The target is RnfH, a small protein from Pseudomonadota, and the binder is a nanobody.

Target sequence: MAEIAVEVVYALPERQALLRLSVPAGTSAREAVLLSGIAEAFPGLDVQGCPLGIFGKLLARPEERVLETGERVEIYRPLIADPKEVRKQRAARARSEREGG

Starting nanobody: AVQLQASGGGFVQPGGSLRLSCAASGFTFSYYAMGWFRQAPGKEREFVSYIITYTGSTNYADSVKGRFTISRDNSKNTVYLQMNSLRAEDTATYYCAKPRPGYGGPNDEGRAMWGQGTQVTVSS

This is the structural model for those sequences.
């Protein structure tokens, strides 16, 4: 059975983890994250649902993206998806700019 | 607390079958690959099989491929190992394992957390 060498990385501003794995050929990006055990090092991380990327590009279907040897799966922090919070941030920025002017 | 409770071992004649169970608690079962390792007296612990509990994808050591089948029941947080066509060389203590972060390597038993094992003895 053929195995491939892959990496899983997760970085926060104050800490990071880079894990090197040997996984079977045919392993998907999501599966590599689950095999890595990284959830134990980051208890708040939703390893089933977190966004994943390769070479800085977000994967549309990380559960189906089969990895090749040498690829690094990048775990991204979830985006802030609350439209109210985004509008508040934009309004606060716009208000600060006008008051400065 | 994390608990891994392996059971189902016993004495069996060559060619026989056993089914091992591992009840897991204290962690999110679907976040991990669950697996089995075994250790014969005087030998290092060796990999047997794993299953990625979320997807159901499996992997086997060459020595057990075709004879052993790993499965899981996510509603019971339980992993199973069906062992058929057992041989004397399958005699070992079998451990249910959960992965930890780290590099894989020949001596990387530290990549796995396991509970107490269950004894499988294959003898005439």
């Amino acid at each position: 059975m053929a195995e491939i060498a892959v990496e899983v990385v997760y970085a926060l501003p104050e800490r990071q983890a880079l894990l090197r794995l040997s996984v079977p050929a045919g392993t998907s990006a999501r599966e590599a994250v689950l095999l890595s055990g990284i959830a134990e090092a980051f208890p708040g991380l939703d390893v089933q649902g977190c966004p994943l990327g390769i070479f800085g590009k977000l994967l549309a279907r990380p559960e189906e993206r089969v990895l090749e040897t040498g690829e690094r799966v990048e775990i991204y922090r979830p985006l802030i998806a609350d439209p109210k919070e985004v509008r508040k941030q934009r309004a606060a920025r716009a208000r600060s700019e006008r008051e400065g002017g | 607390a994390v608990q891994l409770q392996a059971s189902g071992g016993g004495f069996v004649q060559p060619g026989g079958s056993l089914r091992l169970s591992c009840a897991a608690s204290g962690f999110t079962f679907s976040y991990y690959a669950m697996g089995w390792f075994r250790q014969a007296p005087g030998k290092e612990r060796e990999f047997v099989s794993y299953i990625i509990t979320y997807t159901g994808s499996t992997n086997y050591a060459d020595s057990v491929k075709g004879r052993f089948t790993i499965s899981r029941d996510n509603s019971k947080n339980t992993v199973y190992l069906q062992m058929n066509s057992l041989r004397a060389e399958d005699t070992a203590t079998y451990y249910c394992a959960k992965p930890r972060p780290g590099y894989g390597g020949p001596n990387d038993e530290g990549r796995a957390m396991w509970g107490q094992g269950t004894q499988v003895t294959v003898s005439s």

Numbering is sequential along each chain, with no antibody scheme. Every structure and outcome here is a computed prediction, untested by experiment.

The site centres on a largely helical stretch of RnfH, where Leu34, Leu35, Gly37 and Ala39 lie between the acidic Glu31 and Glu40. It is flanked by a loop running from Phe42 to Gln48, and by the Leu19 to Pro24 strand and the N-terminus. The nanobody's CDR1 faces the target around Ala39 and Gln48, CDR2 covers Glu31, Leu34 and Leu35, and CDR3 reaches from Glu40 to the strand. Each candidate is made from, and compared with, the best design so far, which we call the template.

## Candidate 1: Tyr32Val/Arg100Lys

As far as predicted binding goes, Tyr32Val/Arg100Lys is highly detrimental. In the template, Tyr32 rests on target Gly37 and Ala39 and hydrogen-bonds to the Glu40 backbone, while binder Arg100 only grazes target Ser36 and Glu40. Valine has neither ring nor hydroxyl, and lysine keeps the charge without the guanidinium. The candidate cannot be placed reliably, and either replacement could be responsible.

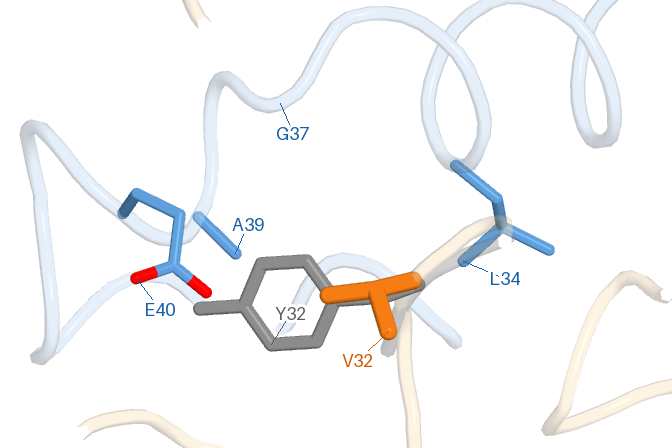
Tyr32Val, with the old side chain gray, the new one orange, and target Leu34, Gly37, Ala39 and Glu40 blue. In every panel, a dashed line is a polar contact in that particular model; only those that persist from model to model count as bonds in the text.

## Candidate 2: Arg100Ala

Computed affinity following Arg100Ala turns out far lower, and no dependable binding mode emerges. This CDR3 arginine's faint contact with target Ser36 and Glu40 hardly explains so large a loss. It may supply useful charge near the glutamate, or support its own loop.

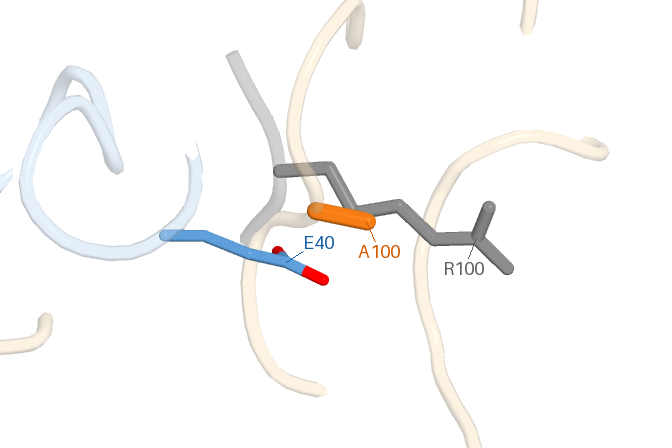
Arg100Ala laid onto the template's pose, beside target Glu40.

## Candidate 3: Arg111Val

When Arg111Val is introduced into the template, modelled binding is greatly weakened. Arg111, in CDR3, donates a hydrogen bond to the backbone of target Leu35. A short, nonpolar valine cannot do that, so a tether to the helix is probably lost, although the new geometry is uncertain.

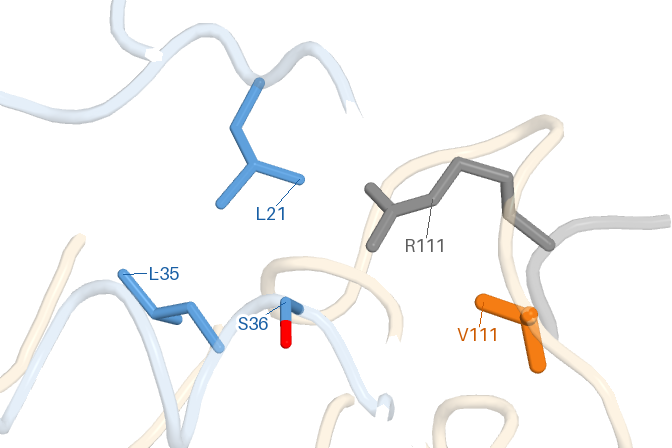
Arg111Val laid onto the template's pose, with target Leu21, Leu35 and Ser36.

## Candidate 4: Arg100Gln

It seems that Arg100Gln, placed in the template, is very unfavorable to predicted binding. Glutamine offers a fairly long polar side chain where arginine skims target Ser36 and Glu40, yet gives no convincing complex. Together with alanine, this suggests that the position needs arginine's charge, reach or shape beyond simple polarity.

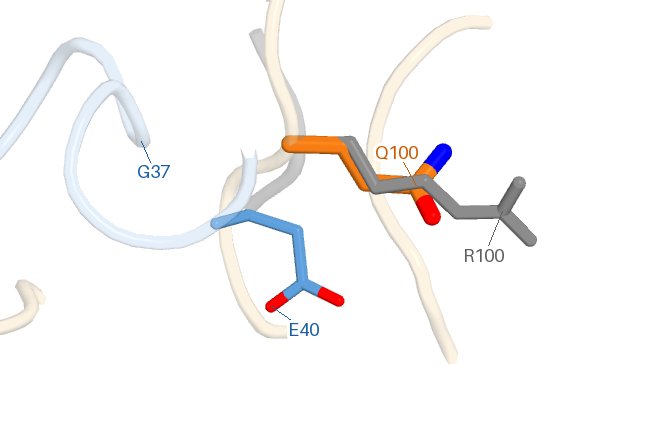
Arg100Gln, with target Gly37 and Glu40.

## Candidate 5: Ile52Thr

For binding the target, Ile52Thr is predicted to be severely detrimental. Ile52 of CDR2 sits against target Glu31, Leu34 and Leu35. Threonine keeps the branching but is smaller and would bring a hydroxyl up to the leucines. Poorer hydrophobic packing is the likely cost, though there is no trustworthy structure to show it.

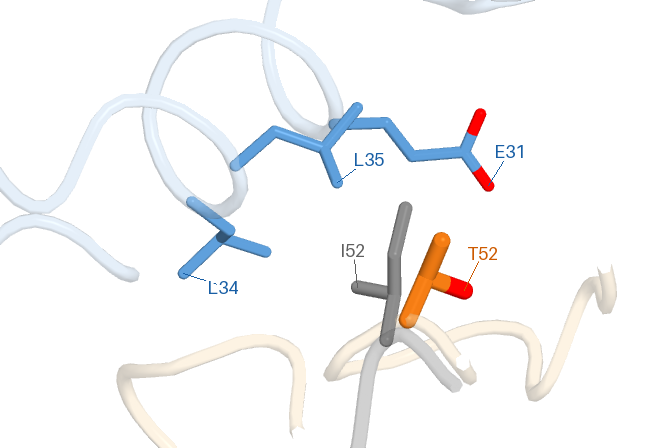
Ile52Thr laid onto the template's pose, with target Glu31, Leu34 and Leu35.

## Candidate 6: Ser57Thr

Predicted affinity following Ser57Thr turns out higher. Ser57, in CDR2, hydrogen-bonds to target Glu31; threonine keeps that bond and also packs against the glutamate. The added methyl plausibly tightens the fit, even though binder Ala33 loses its contact with target Leu35. This candidate becomes the template.

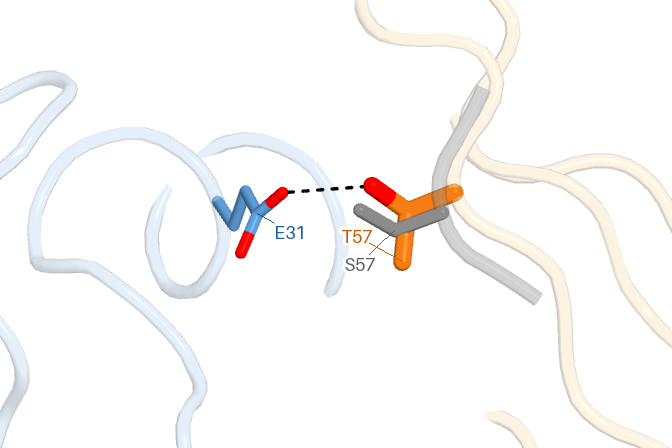
Ser57Thr beside target Glu31.

## Candidate 7: Thr55Ser

With Thr55Ser in the template, computed binding is greatly weakened. Thr55 of CDR2 lightly brushes target Glu31 and Leu34, whereas serine reaches only Glu31. That small difference does not account for the outcome; perhaps threonine's branching also steadies the CDR2 turn. Thr55 stays.

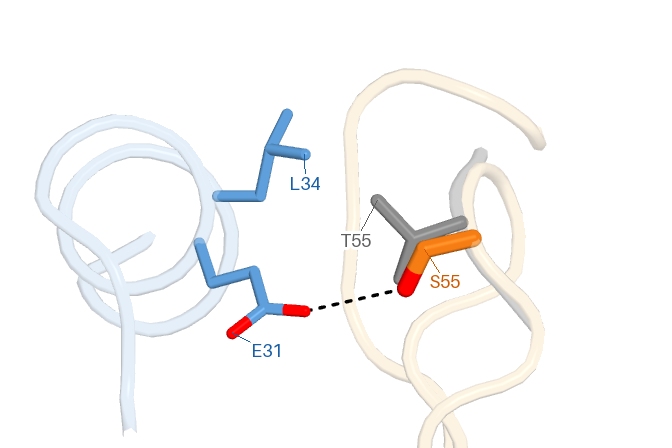
Thr55Ser, with target Glu31 and Leu34.

## Candidate 8: Gly105Phe

Gly105Phe appears favorable to binding in the model. Both residues make only glancing contact with target Ser22, so this CDR3 replacement may act indirectly, by restricting the loop's conformation. Binder Ser30 gains a backbone hydrogen bond to target Gln48, and binder Ala33 bonds backbone to backbone with target Leu34 and regains Leu35.

In exchange, the hydrogen bonds from binder Tyr31 to target Asp46 and from binder Gly104 to target Ser22 disappear, as does the packing of binder Pro106 on target Leu35. Phe105 is carried forward.

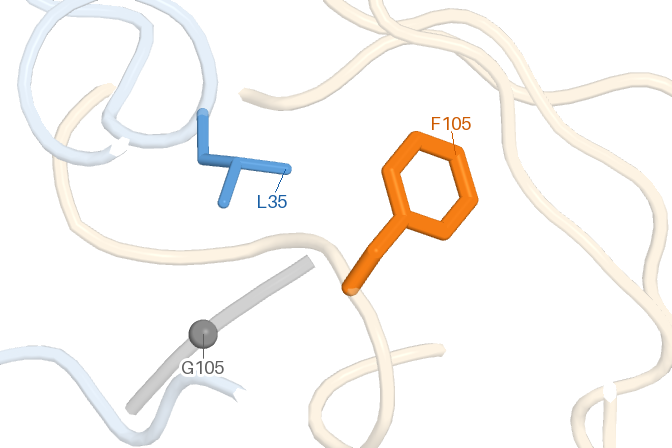
Gly105Phe near target Leu35, with the old binder laid onto the new pose.

## Candidate 9: Ser30Thr/Tyr31Arg

As far as modelled binding goes, Ser30Thr/Tyr31Arg is beneficial. In CDR1, Thr30 keeps serine's hydrogen bonds to target Gln48. Where Tyr31 lies against target Ala39, Val47 and Gln48, Arg31 packs along Ala39, Pro43 and Val47 and hydrogen-bonds to the backbone of Ala39, Phe42, Pro43 and Leu45. A guanidinium is well suited to such a cluster of carbonyls, though the gain cannot be assigned to either replacement alone.

Elsewhere, binder Asn59 picks up target Met1 and Pro24, while binder Tyr32, Tyr54 and Thr57 lose packing on target Gly37, Leu34 and Glu31, respectively. Both replacements enter the template.

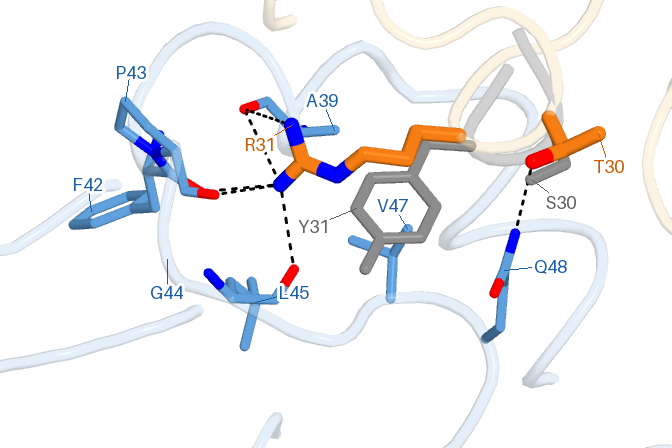
Ser30Thr/Tyr31Arg, with target Ala39, Phe42 to Leu45, Val47 and Gln48.

## Candidate 10: Arg31Leu

Expected affinity following Arg31Leu is far lower, with no well-defined complex. Leucine could in principle cover target Ala39 or Val47, but its side chain cannot donate arginine's hydrogen bonds to the loop backbone. Hydrophobicity alone is apparently a poor substitute here.

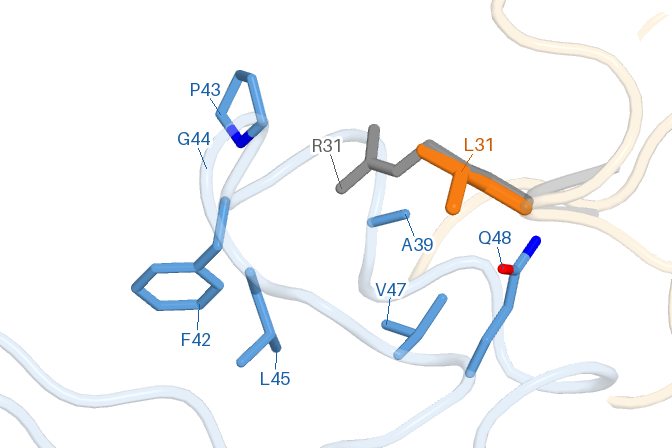
Arg31Leu, with target Ala39, Phe42 to Leu45, Val47 and Gln48.

## Candidate 11: Pro106Ser

When Pro106Ser is introduced, predicted binding is sharply weakened. Pro106 of CDR3 nestles among target Met1, Glu3, Val23 and Pro24. Serine gives up both the ring's nonpolar surface and its backbone constraint. Either could matter, and the modelled complex is too uncertain to distinguish them.

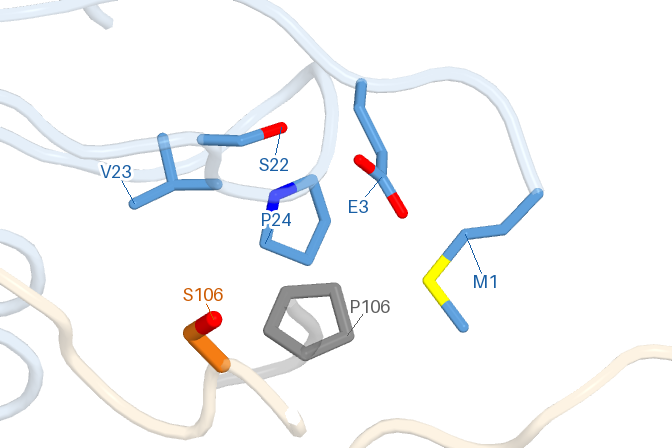
Pro106Ser laid onto the template's pose, with target Met1, Glu3 and Ser22 to Pro24.

## Candidate 12: Thr30His/Asn107Tyr

Thr30His/Asn107Tyr seems strongly unfavorable to computed binding. Binder Thr30 hydrogen-bonds to target Gln48, while Asn107, in CDR3, scarcely meets target Glu3 and Ser22. Both replacements substitute a bulky ring for a small polar group, but this unreliably docked candidate cannot separate their effects.

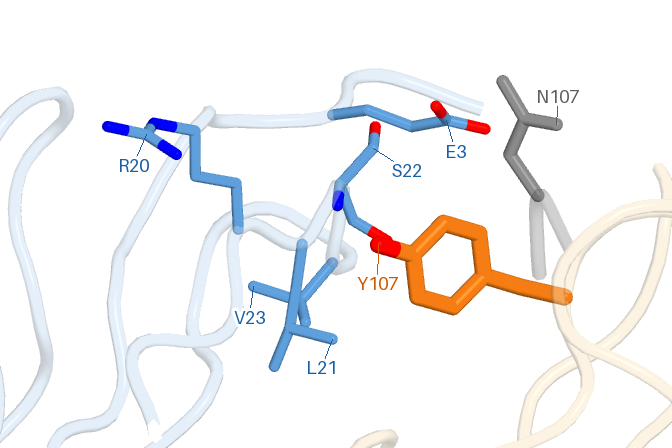
Asn107Tyr laid onto the template's pose, with target Glu3 and Arg20 to Val23.

## Candidate 13: Asn107Tyr

For predicted binding, Asn107Tyr alone is highly detrimental. It could therefore account for the previous result, leaving His30 unjudged. Asparagine's marginal contacts with target Glu3 and Ser22 explain little, and the new arrangement is unresolved; tyrosine may crowd the target strand or disturb CDR3.

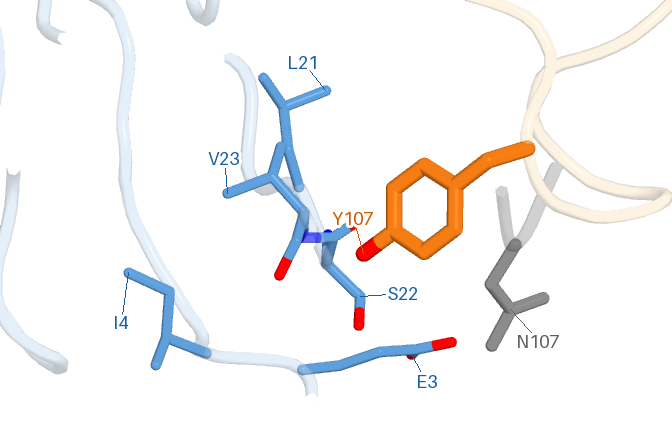
Asn107Tyr laid onto the template's pose, with target Glu3, Ile4 and Leu21 to Val23.

## Candidate 14: Arg31Ser/Ile52Pro

Modelled affinity following Arg31Ser/Ile52Pro turns out much lower, and the nanobody finds no settled position. Serine is too short to reproduce arginine's bonds across the target loop. Proline may distort CDR2 where isoleucine covers target Glu31, Leu34 and Leu35. Both positions are sensitive on their own, so both may contribute.

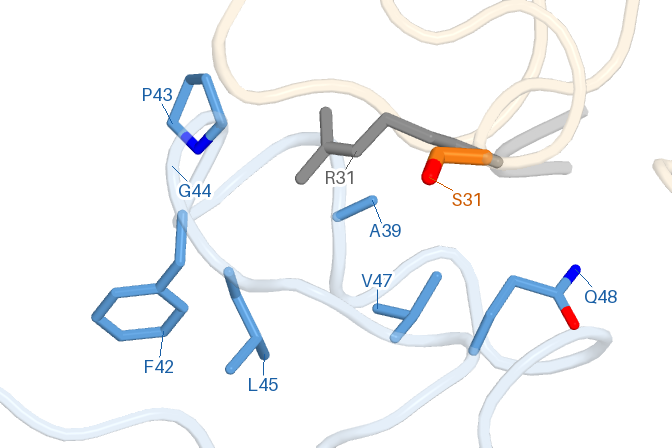
Arg31Ser, with target Ala39, Phe42 to Leu45, Val47 and Gln48.

## Candidate 15: Pro101Gly

Putting Pro101Gly into the template is predicted to weaken binding greatly. Pro101 of CDR3 lies against target Leu19, Gly37 and Glu40, where the absence of a side chain on Gly37 allows a close approach. The replacement removes the ring and probably loosens the loop, though no reliable structure confirms this.

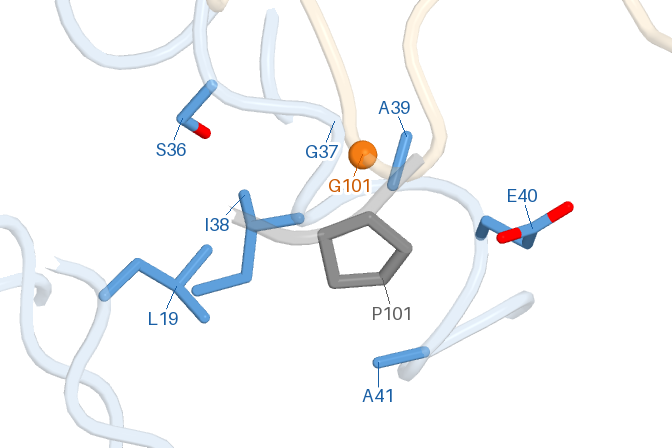
Pro101Gly laid onto the template's pose, with target Leu19 and Ser36 to Ala41.

## Candidate 16: Tyr32Gly/Thr57Ser

It seems that Tyr32Gly/Thr57Ser is very unfavorable to modelled binding. Binder Tyr32 covers target Ala39 and Glu40 and bonds to the Glu40 backbone; glycine merely grazes Leu34. Binder Ala33 also loses its backbone bond to target Leu34, while binder Ser57 retains the bond to target Glu31. The contacts change most around the missing ring, but serine has already proved poorer at 57, so the cost may be shared.

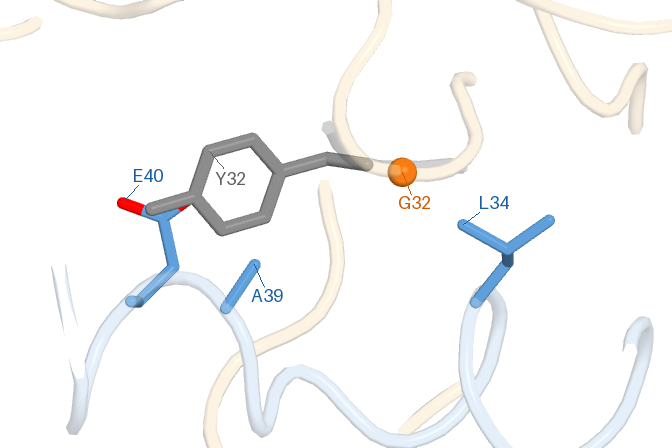
Tyr32Gly, with target Leu34, Ala39 and Glu40.

## Candidate 17: Arg31Tyr/Asn107Tyr

As far as computed binding goes, Arg31Tyr/Asn107Tyr is severely detrimental, leaving the orientation in doubt. Returning to Tyr31 removes the guanidinium that holds the target loop's backbone. However, replacing Asn107 near target Glu3 and Ser22 with tyrosine is very damaging by itself, so we learn little about position 31.

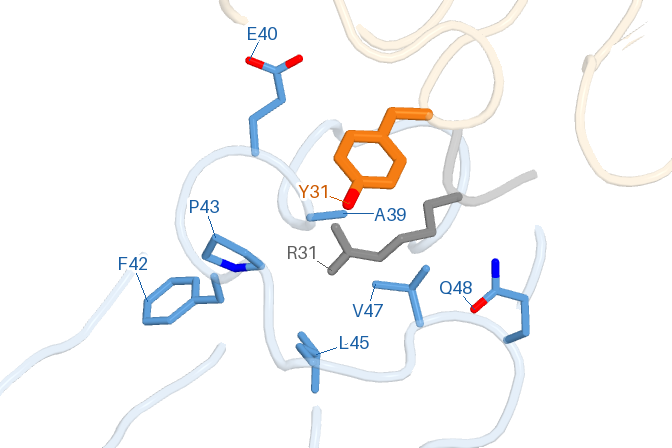
Arg31Tyr, with target residues including Ala39, Phe42, Pro43, Val47 and Gln48.

## Candidate 18: Pro106Gly/Met113Tyr

Predicted affinity following Pro106Gly/Met113Tyr comes out far lower, without a credible complex. Glycine removes the ring that meets target Met1, Glu3, Val23 and Pro24, consistent with the serine result. Binder Met113 has no persistent target contact, but tyrosine there could still affect CDR3 indirectly.

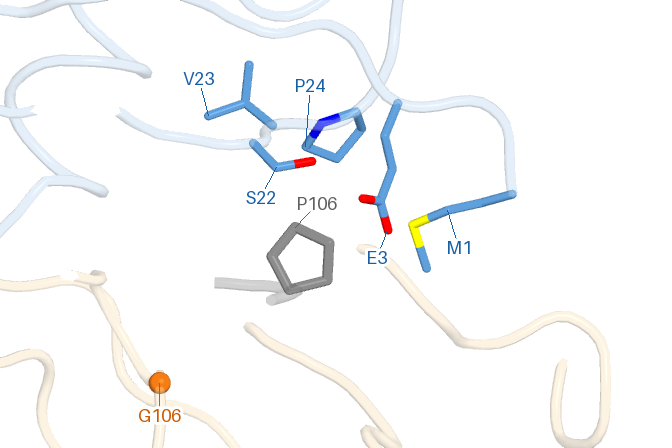
Pro106Gly laid onto the template's pose, with target Met1, Glu3 and Ser22 to Pro24.

## Candidate 19: Phe105Gly

When Phe105Gly is introduced into the template, modelled binding is greatly weakened. Phenylalanine only skims target Ser22, Val23, Pro24 and Leu35, and glycine only Ser22. Binder Ala33 loses its backbone bond to target Leu34, and binder Phe47 and Asn59 leave target Met1. New contacts from binder Tyr103 and Gly104 to target Arg20, and from binder Thr57 to target Glu31, evidently do not compensate. The Ala33 bond arrives with Phe105 and leaves with it, suggesting an influence on how the whole nanobody sits.

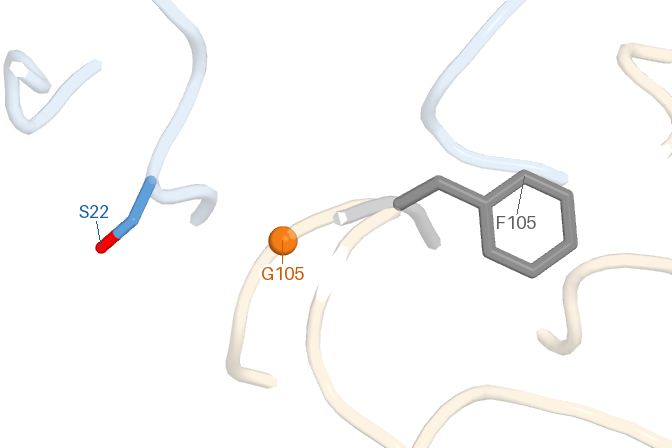
Phe105Gly near target Ser22, with the old binder laid onto the new pose.

## What RnfH wants from a binder

The best design is candidate 9, which carries Ser30Thr/Tyr31Arg/Ser57Thr/Gly105Phe. It is predicted to bind far better than the start, with a confidently modelled interface.

Final sequence: AVQLQASGGGFVQPGGSLRLSCAASGFTFTRYAMGWFRQAPGKEREFVSYIITYTGTTNYADSVKGRFTISRDNSKNTVYLQMNSLRAEDTATYYCAKPRPGYGFPNDEGRAMWGQGTQVTVSS

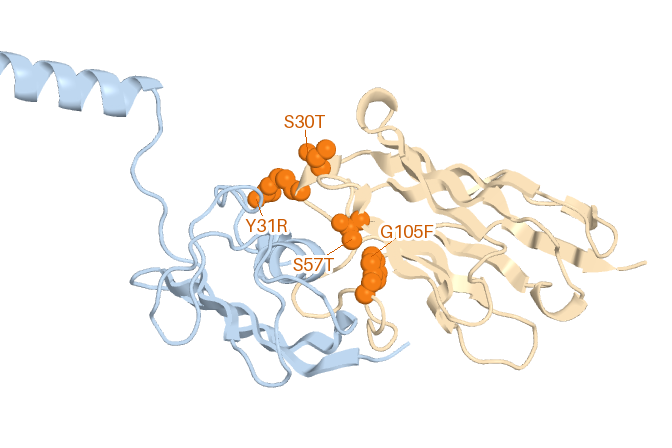
The whole final complex, with the target pale blue, the binder pale orange and side chains that differ from the start as orange spheres.

In CDR1, the predictions favor a small hydroxyl residue at 30 facing target Gln48, arginine at 31 for the target loop's carbonyls, and tyrosine at 32 over target Ala39 and Glu40, although 30 and 32 are never varied alone. In CDR2 they favor hydrophobic isoleucine at 52 against target Leu34 and Leu35, and threonine over serine at 55 and 57, near target Glu31.

In CDR3 they favor prolines at 101 and 106, for close packing and probably stiffness, and arginine at 111, which initially bonds to the target helix. Binder Lys98 pairs with target Glu40, and binder Tyr50 covers target Pro24 and Leu35, in both the starting and final designs, but neither is varied.

The predictions argue against shrinking the packing residues, putting aliphatic side chains where arginines reach the target backbone, or placing a bulky tyrosine at 107. They also discourage treating light contact as freedom to substitute: the binder's Thr55, Arg100, Phe105 and Asn107 hardly touch RnfH, yet every replacement tried for them carries a large predicted cost.